The target was the Zn-dependent peptidase ImmA (M78 family) from Sphingomonadaceae, possibly a single domain of it.

Target sequence: MVVNIPPDDPAKQLWLRADKADLAKFWDIFDAIPVKVGAIAERLGLEVLSVTLSTDVSGLIRKREDGIYEIQVNNTDAAVRQRFTVCHEISHYLLHRNLIDAEGITDNILYRSKLTSRQEVEANKLGAAMLMPWLKISEWHYENYRTPPHKENIEQIASAFRASSLAVGFRLGI

Starting minibinder sequence: SAERIKRILQSQAAQSVLDDDSDEPTDTYIFTVEGNEFTLNVSEDSAKAIAEYLKKKYGYKVKARRKGQ

Predicted complex (target, then binder):
Amino acid sequence: MVVNIPPDDPAKQLWLRADKADLAKFWDIFDAIPVKVGAIAERLGLEVLSVTLSTDVSGLIRKREDGIYEIQVNNTDAAVRQRFTVCHEISHYLLHRNLIDAEGITDNILYRSKLTSRQEVEANKLGAAMLMPWLKISEWHYENYRTPPHKENIEQIASAFRASSLAVGFRLGI
Amino acid sequence: SAERIKRILQSQAAQSVLDDDSDEPTDTYIFTVEGNEFTLNVSEDSAKAIAEYLKKKYGYKVKARRKGQ
């Protein structure tokens, strides 16, 4: 499977930090929108569990004793929020995996409050990039508006990609 | 084991929310799998699909019903 990172993707440098062997497992999922983010997790060997969490917790990632990385997503959140949360946690797996391992978290949860603000910004940016692959958002926007992606169309982009307006903001750098 | 079955069910419920485009409302479903009961919040179509998946992939004896039915 060929990993082709568009040279003008705002998230290019984050994609380049990820292991190319990991990206190759799921890159073809970006061929269709809305992106099947659960399939991305499956291709990476991650388990994603629908669980009820505290209303102030959207999700988490942890490494179990059996070595499997597990994402828990709060089933009380709206579907578009759950989709972003899963992408956010996948981004921690791709970019910050050593922090999960280095914390000695075997049965424990890598809770988001333990990460630096930079790492959270990175996970938001790459998470939005998983929901909105640059080739797809550029093609979709051109077909509908004849311009490159633009902030005036945040709500329409969000609808087409089953993302929140907040995630579109992360994607476009606003 | 019952814990493994629970994780499989929670995983299938997550996949339904993440990747299905259905607008069908969710409700509480009781899954009886190999004699154990589990509760999921899923759509009717997802409940049927999950039950069939468990039967086909794992050979489990599976029943699913809406809570209160």
């Amino acid at each position: 499977m060929v990993v082709n990172i568009p040279p003008d993707d705002p998230a290019k440098q984050l994609w380049l930090r990820a292991d190319k062997a990991d990206l190759a497992k799921f890159w073809d999922i970006f061929d269709a929108i809305p992106v099947k983010v659960g399939a991305i997790a499956e291709r990476l060997g991650l388990e994603v569990l629908s669980v009820t969490l505290s209303t102030d917790v959207s999700g988490l990632i942890r490494k179990r004793e059996d070595g499997i990385y597990e994402i828990q997503v709060n089933n009380t959140d709206a579907a578009v929020r759950q989709r972003f949360t899963v992408c956010h946690e996948i981004s921690h797996y791709l970019l910050h995996r050593n922090l999960i391992d280095a914390e000695g978290i075997t049965d424990n949860i890598l809770y988001r409050s333990k990460l630096t603000s930079r790492q959270e910004v990175e996970a938001n940016k790459l998470g939005a990039a998983m929901l909105m692959p640059w080739l797809k958002i550029s093609e979709w926007h051109y077909e509908n508006y004849r311009t490159p992606p633009h902030k005036e169309n945040i709500e329409q982009i969000a609808s087409a990609f089953r993302a929140s307006s907040l995630a579109v903001g992360f994607r476009l750098g606003i | 084991s019952a814990e493994r079955i629970k994780r499989i069910l929670q995983s299938q419920a997550a996949q339904s929310v993440l990747d299905d485009d259905s607008d069908e409302p969710t409700d509480t479903y009781i899954f009886t799998v190999e004699g154990n009961e589990f509760t999921l919040n899923v759509s009717e179509d997802s409940a049927k699909a999950i039950a069939e998946y468990l039967k086909k992939k794992y050979g489990y004896k599976v029943k699913a019903r809406r809570k209160g039915q």

All structures were computer models, and the effects on binding were predicted from them, not measured.

The first candidate carried D19W and D21E. Binder D19, in the first helix, had packed against target K36 and G38 and hydrogen-bonded to the backbone of V37, G38 and A39, while D21, in the following loop, paired with target R162. The result was a large predicted loss, and the starting design remained the incumbent. No reliable pose emerged, although tryptophan would be unlikely to reproduce the aspartate's hydrogen bonds.

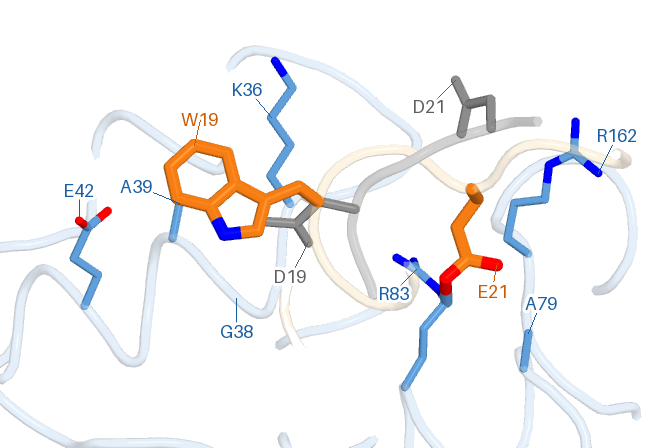
D19W and D21E near target K36, G38, A39 and R162, with old side chains gray, new ones orange and target residues blue. In every panel, a dashed line is a polar contact in that particular model; the description keeps to bonds found in a majority of the models.

The second candidate combined S11R and N41H. Helical S11 had only grazed target V48 and L49, and N41, in the binder's second strand, had no stable contact. The pair was expected to enhance affinity and was carried forward. R11 lay against target E47 and H41 against target N75, although binder R7 left target R64 and binder Q15 left target G38. Both new side chains probably extended the interface, with arginine also complementing an acidic neighbor.

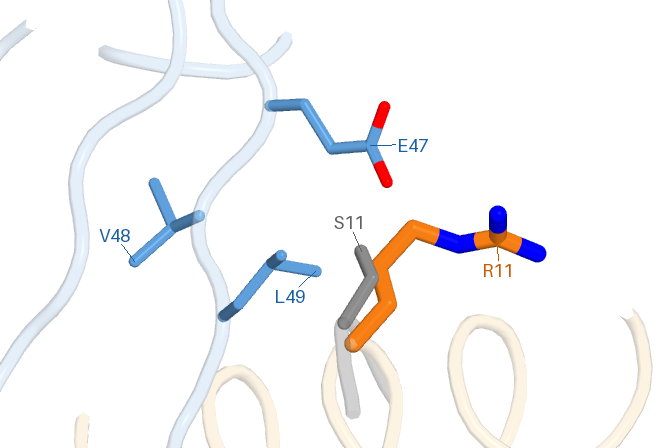
S11R beside target E47, V48 and L49.

A14R and H41Q came next. Binder A14 had rested on the target strand at V48, L49 and S50, and H41 on target N75. These substitutions were predicted to impair binding severely and were discarded. The complex could not be modelled with confidence; plausibly, arginine did not fit where alanine had sat close to the strand.

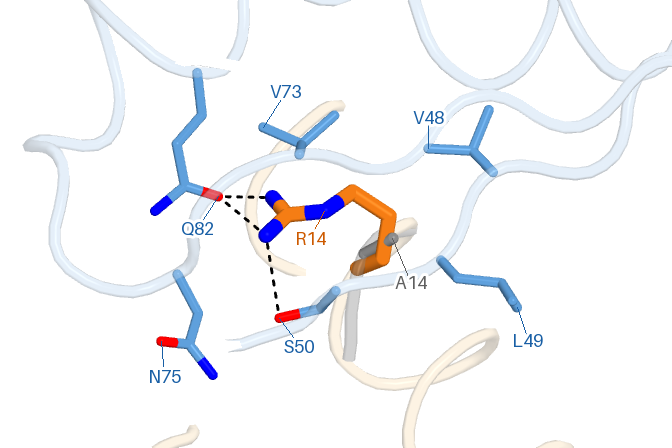
A14R beside target V48, L49 and S50.

In the fourth candidate, R11M replaced the arginine on target E47, and D19Q replaced the aspartate bonded to the target's V37–A39 backbone. Together they were expected to hurt, so the incumbent stood. M11 touched target E47 and L49, but Q19 merely brushed G38 and A39, and binder L18 lost its contact with target Q82 and its backbone bond to R83. Those target backbone positions begin a helix, where exposed amide groups probably suit a short carboxylate better than a longer, neutral side chain.

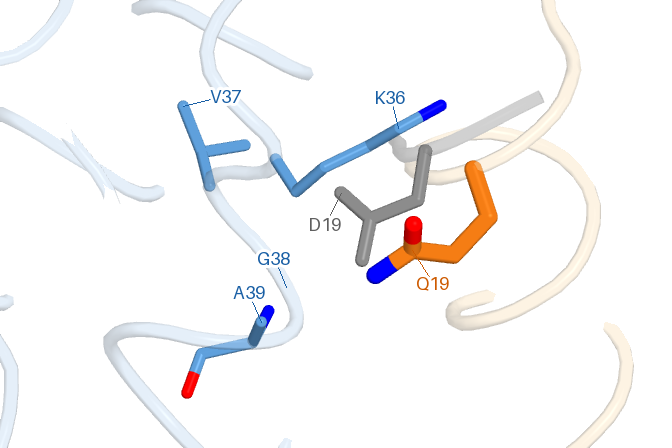
D19Q beside target K36, V37, G38 and A39.

The fifth candidate paired V17I with D20G. Helical V17 had packed against target A79 and Q82, while loop residue D20 had scarcely reached target R162. Predicted binding was essentially unchanged, and neither substitution was kept. I17 made the same contacts as valine, and G20 bonded to R162 through its backbone, an interaction that requires no side chain.

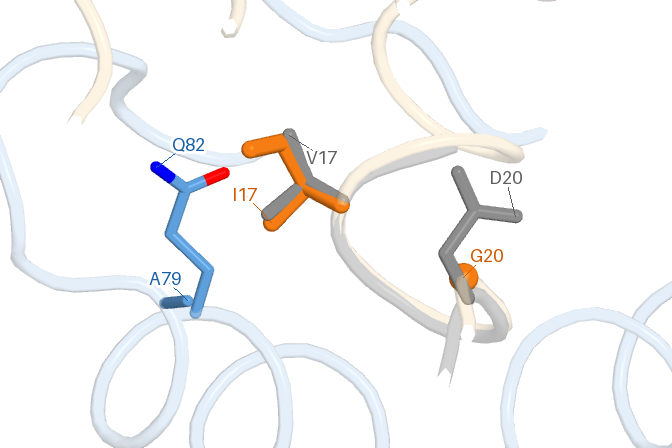
V17I and D20G, with target A79 and Q82.

L18V and D19E altered adjacent residues of the binder helix. L18 had contacted target V37, G38, Q82, R83 and V86, while D19 held the V37–A39 backbone. A large loss was predicted, leaving the incumbent in place. V18 packed only against Q82, though it kept the backbone bond to R83, and E19 bonded to G38 and A39 but no longer to V37 or K36. Both substitutions preserved chemical character, suggesting that side-chain length and shape mattered here.

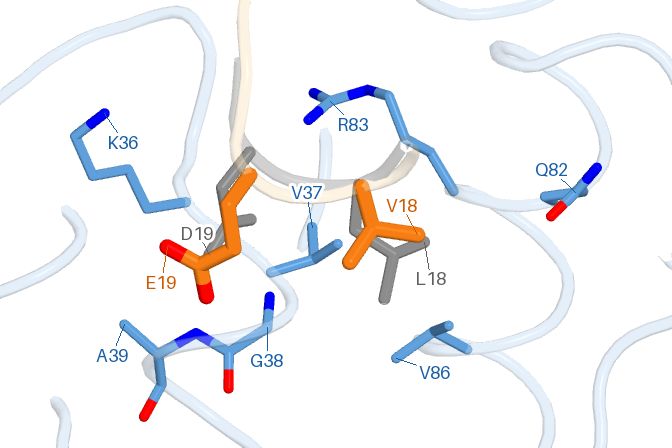
L18V and D19E among target V37, G38, A39, Q82, R83 and V86.

The seventh candidate introduced Q15R and D20S. In the incumbent, helical Q15 had no persistent partner and D20 was only marginally in touch with target R162. The combination was predicted to improve binding and became the incumbent. R15 packed on target G38 and formed a salt bridge with E42, and the S20 backbone bonded to R162, while binder R7 left target L49. The added charge pair offered a likely explanation, though the two contributions were not separated.

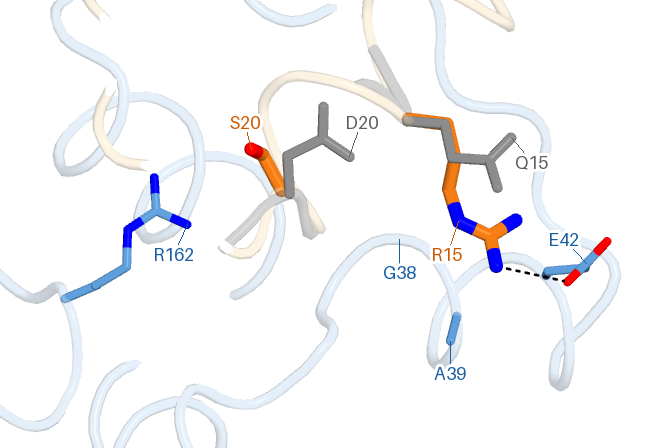
Q15R and D20S with target G38, E42 and R162.

A13Y was then combined with S20D. Helical A13 had lightly touched target S50, and S20 had made the backbone bond to target R162. This candidate was expected to reduce affinity and was set aside. Y13 packed against S50 and D20 kept the bond. Binder R7, Q10 and D21 gained contacts with target L49, V51 and P34, respectively, but D21 lost a salt bridge to target K36 and H41 left target N75. The bulky ring may have shifted the binder, or the restored aspartate may have disturbed the loop.

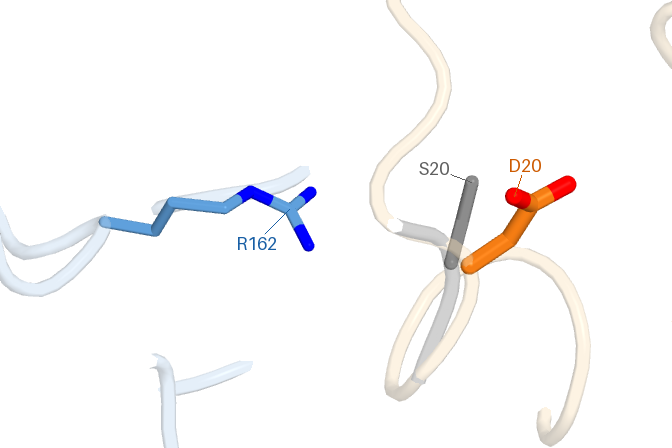
S20D beside target R162.

The ninth candidate carried Q10E and A13M. Helical Q10 had packed on target L49 and shared a main-chain hydrogen bond with S50, which A13 just grazed. The substitutions were predicted to impair binding and were not retained. E10 kept that bond and packed along target L49, S50 and V51, while M13 still hardly engaged S50. Binder L18 and H41 lost target Q82 and N75, respectively, which perhaps outweighed the added packing.

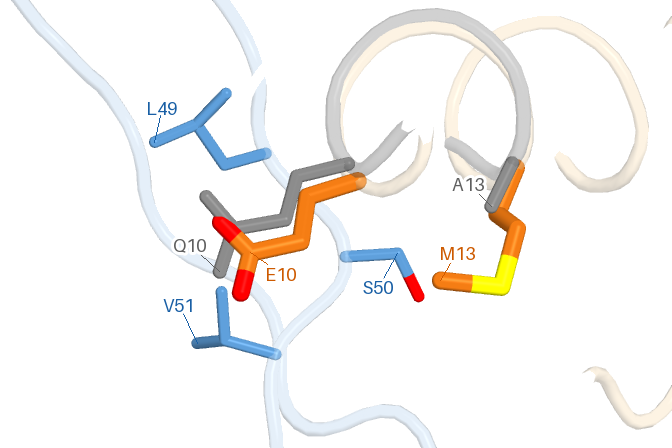
Q10E and A13M beside target L49, S50 and V51.

D21L and S22N changed the binder loop, where D21 had formed a salt bridge with target K36 and S22 had brushed target R162. They were expected to hurt considerably, and the incumbent was kept. No dependable pose was obtained, so the cause remained uncertain, but leucine could not have supplied the charge pairing.

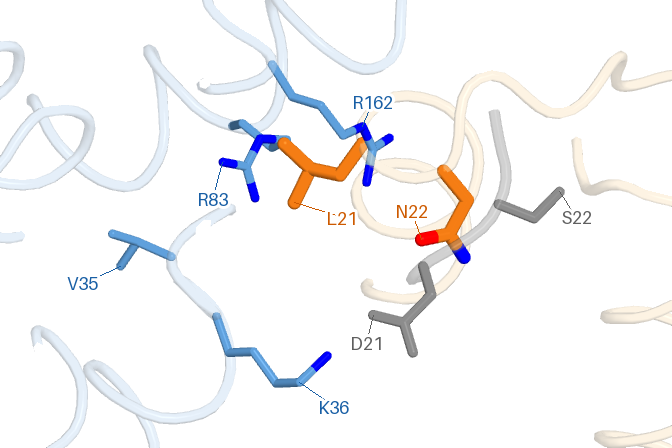
D21L and S22N, laid onto the earlier design's pose, with target V35, K36, R83 and R162.

The eleventh candidate joined V17I with D19T, at the valine against target A79 and Q82 and the aspartate on the V37–A39 backbone. It was rejected with a large predicted loss. I17 again preserved valine's contacts, but T19 made only a glancing contact with target A39. Binder L18 gained target V48 and lost its bond to R83. Since V17I had been tolerated alongside D20G, the missing carboxylate was the likelier cause.

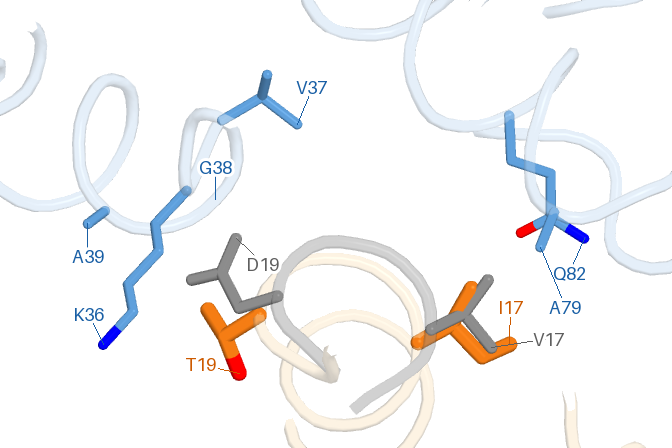
D19T and V17I with target K36, V37, G38, A39, A79 and Q82.

R11K and L18D followed. Binder R11 had by then formed a salt bridge with target E47, and L18 packed on target G38, Q82, R83 and V86. The pair was expected to reduce affinity and was dropped. K11 lay on target L49 instead, and binder R15 lost its bridge to target E42. D18 bonded to the target's V37–A39 backbone, while binder V17 left target A79 and took up V37 and the bond to R83. This suggested that the helix had slipped, with the new aspartate drawn to the site used by D19.

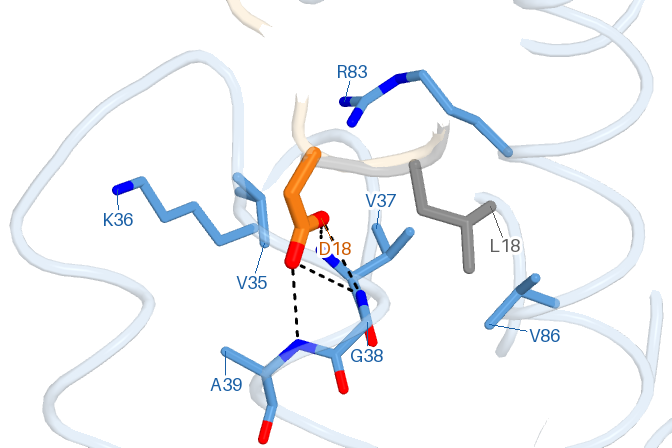
L18D among target K36, V37, G38, A39, R83 and V86.

The thirteenth candidate carried T26I in the binder loop and T28I in its first strand, where neither threonine had a lasting target contact. The substitutions were expected to help, and both entered the incumbent. I26 just reached target A79, I28 remained without a partner, and binder H41 gained a hydrogen bond to target N75. These small changes did not clearly explain the predicted gain, which may have been indirect.

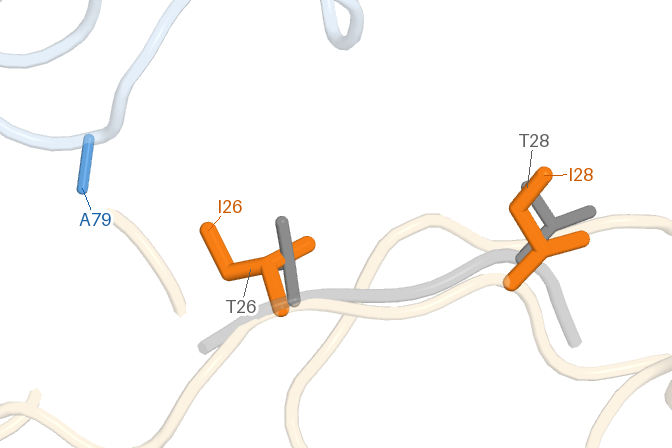
T26I and T28I with target A79.

E3A and Q12K replaced two helical binder residues that had no consistent contact with the target. No appreciable change in binding was predicted, and the incumbent stayed. Neither new residue engaged the target, although binder I26 settled against target A79. Both positions probably lay outside the interface.

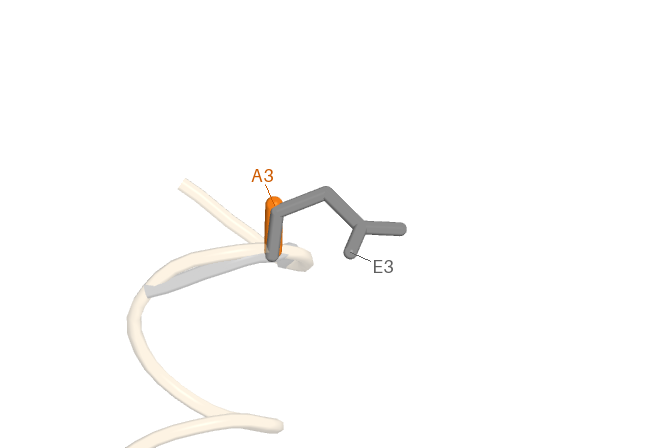
E3A, with no target residue close enough to be drawn.

The fifteenth candidate carried R15Y and V17Y. Binder R15 had packed on target G38 and paired with E42, and V17 had contacted target A79 and Q82. The two tyrosines were predicted to impair binding strongly and were not adopted. Y15 retained only G38 and Y17 only Q82. Binder D21 lost its bridge to target K36, although R7 and Q10 gained target L49 and V51. Lost charge pairing and excess bulk at position 17 may both have contributed.

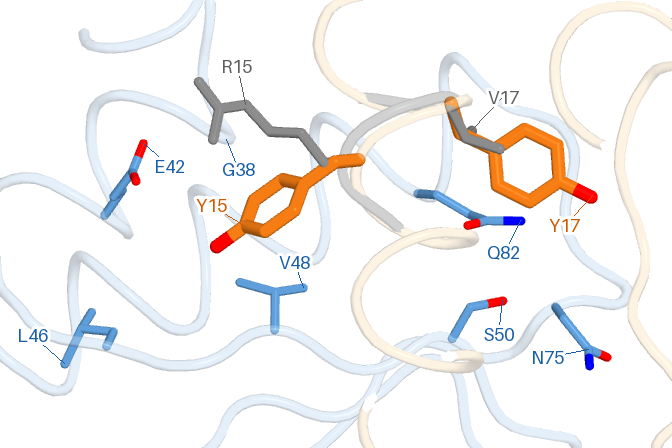
V17Y and R15Y with target G38, E42 and Q82.

The thirteenth candidate was therefore the best overall. It carried S11R, Q15R, D20S, T26I, T28I and N41H, with a confidently modelled interface and a large predicted gain over the start.

Final sequence: SAERIKRILQRQAARSVLDSDSDEPIDIYIFTVEGNEFTLHVSEDSAKAIAEYLKKKYGYKVKARRKGQ

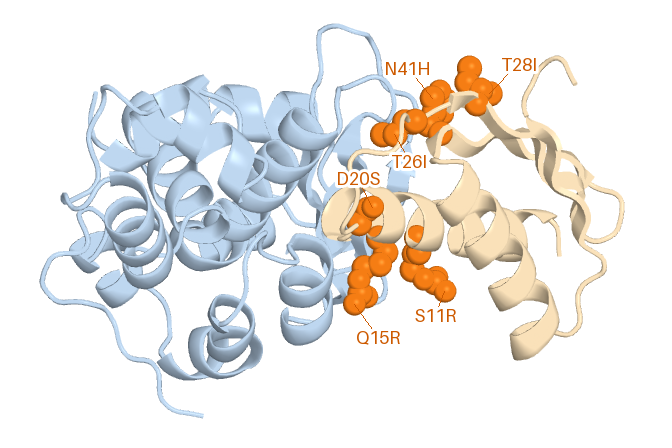
The final complex, with the target pale blue, the binder pale orange and side chains that differ from the start as orange spheres.

The predictions favored an interface carried by the binder's first helix and the adjoining loop, although paired substitutions left individual contributions uncertain. At its center were a small A14 against target V48–S50, a compact branched residue at 17 against target A79 and Q82, L18 against target G38, Q82, R83 and V86, and D19 on the target's V37–A39 backbone. Around these, the models favored complementary charges: binder R7 and R11 with target E47, R15 with target E42, D21 with target K36, and D23 with target R162. Binder Q10 and S20 added backbone bonds to target S50 and R162, and H41 engaged target N75. The predictions argued against replacing L18 or D19, even conservatively, against enlarging positions 13 and 14 or placing tyrosine at 17, and against removing the charges at 11, 15 and 21.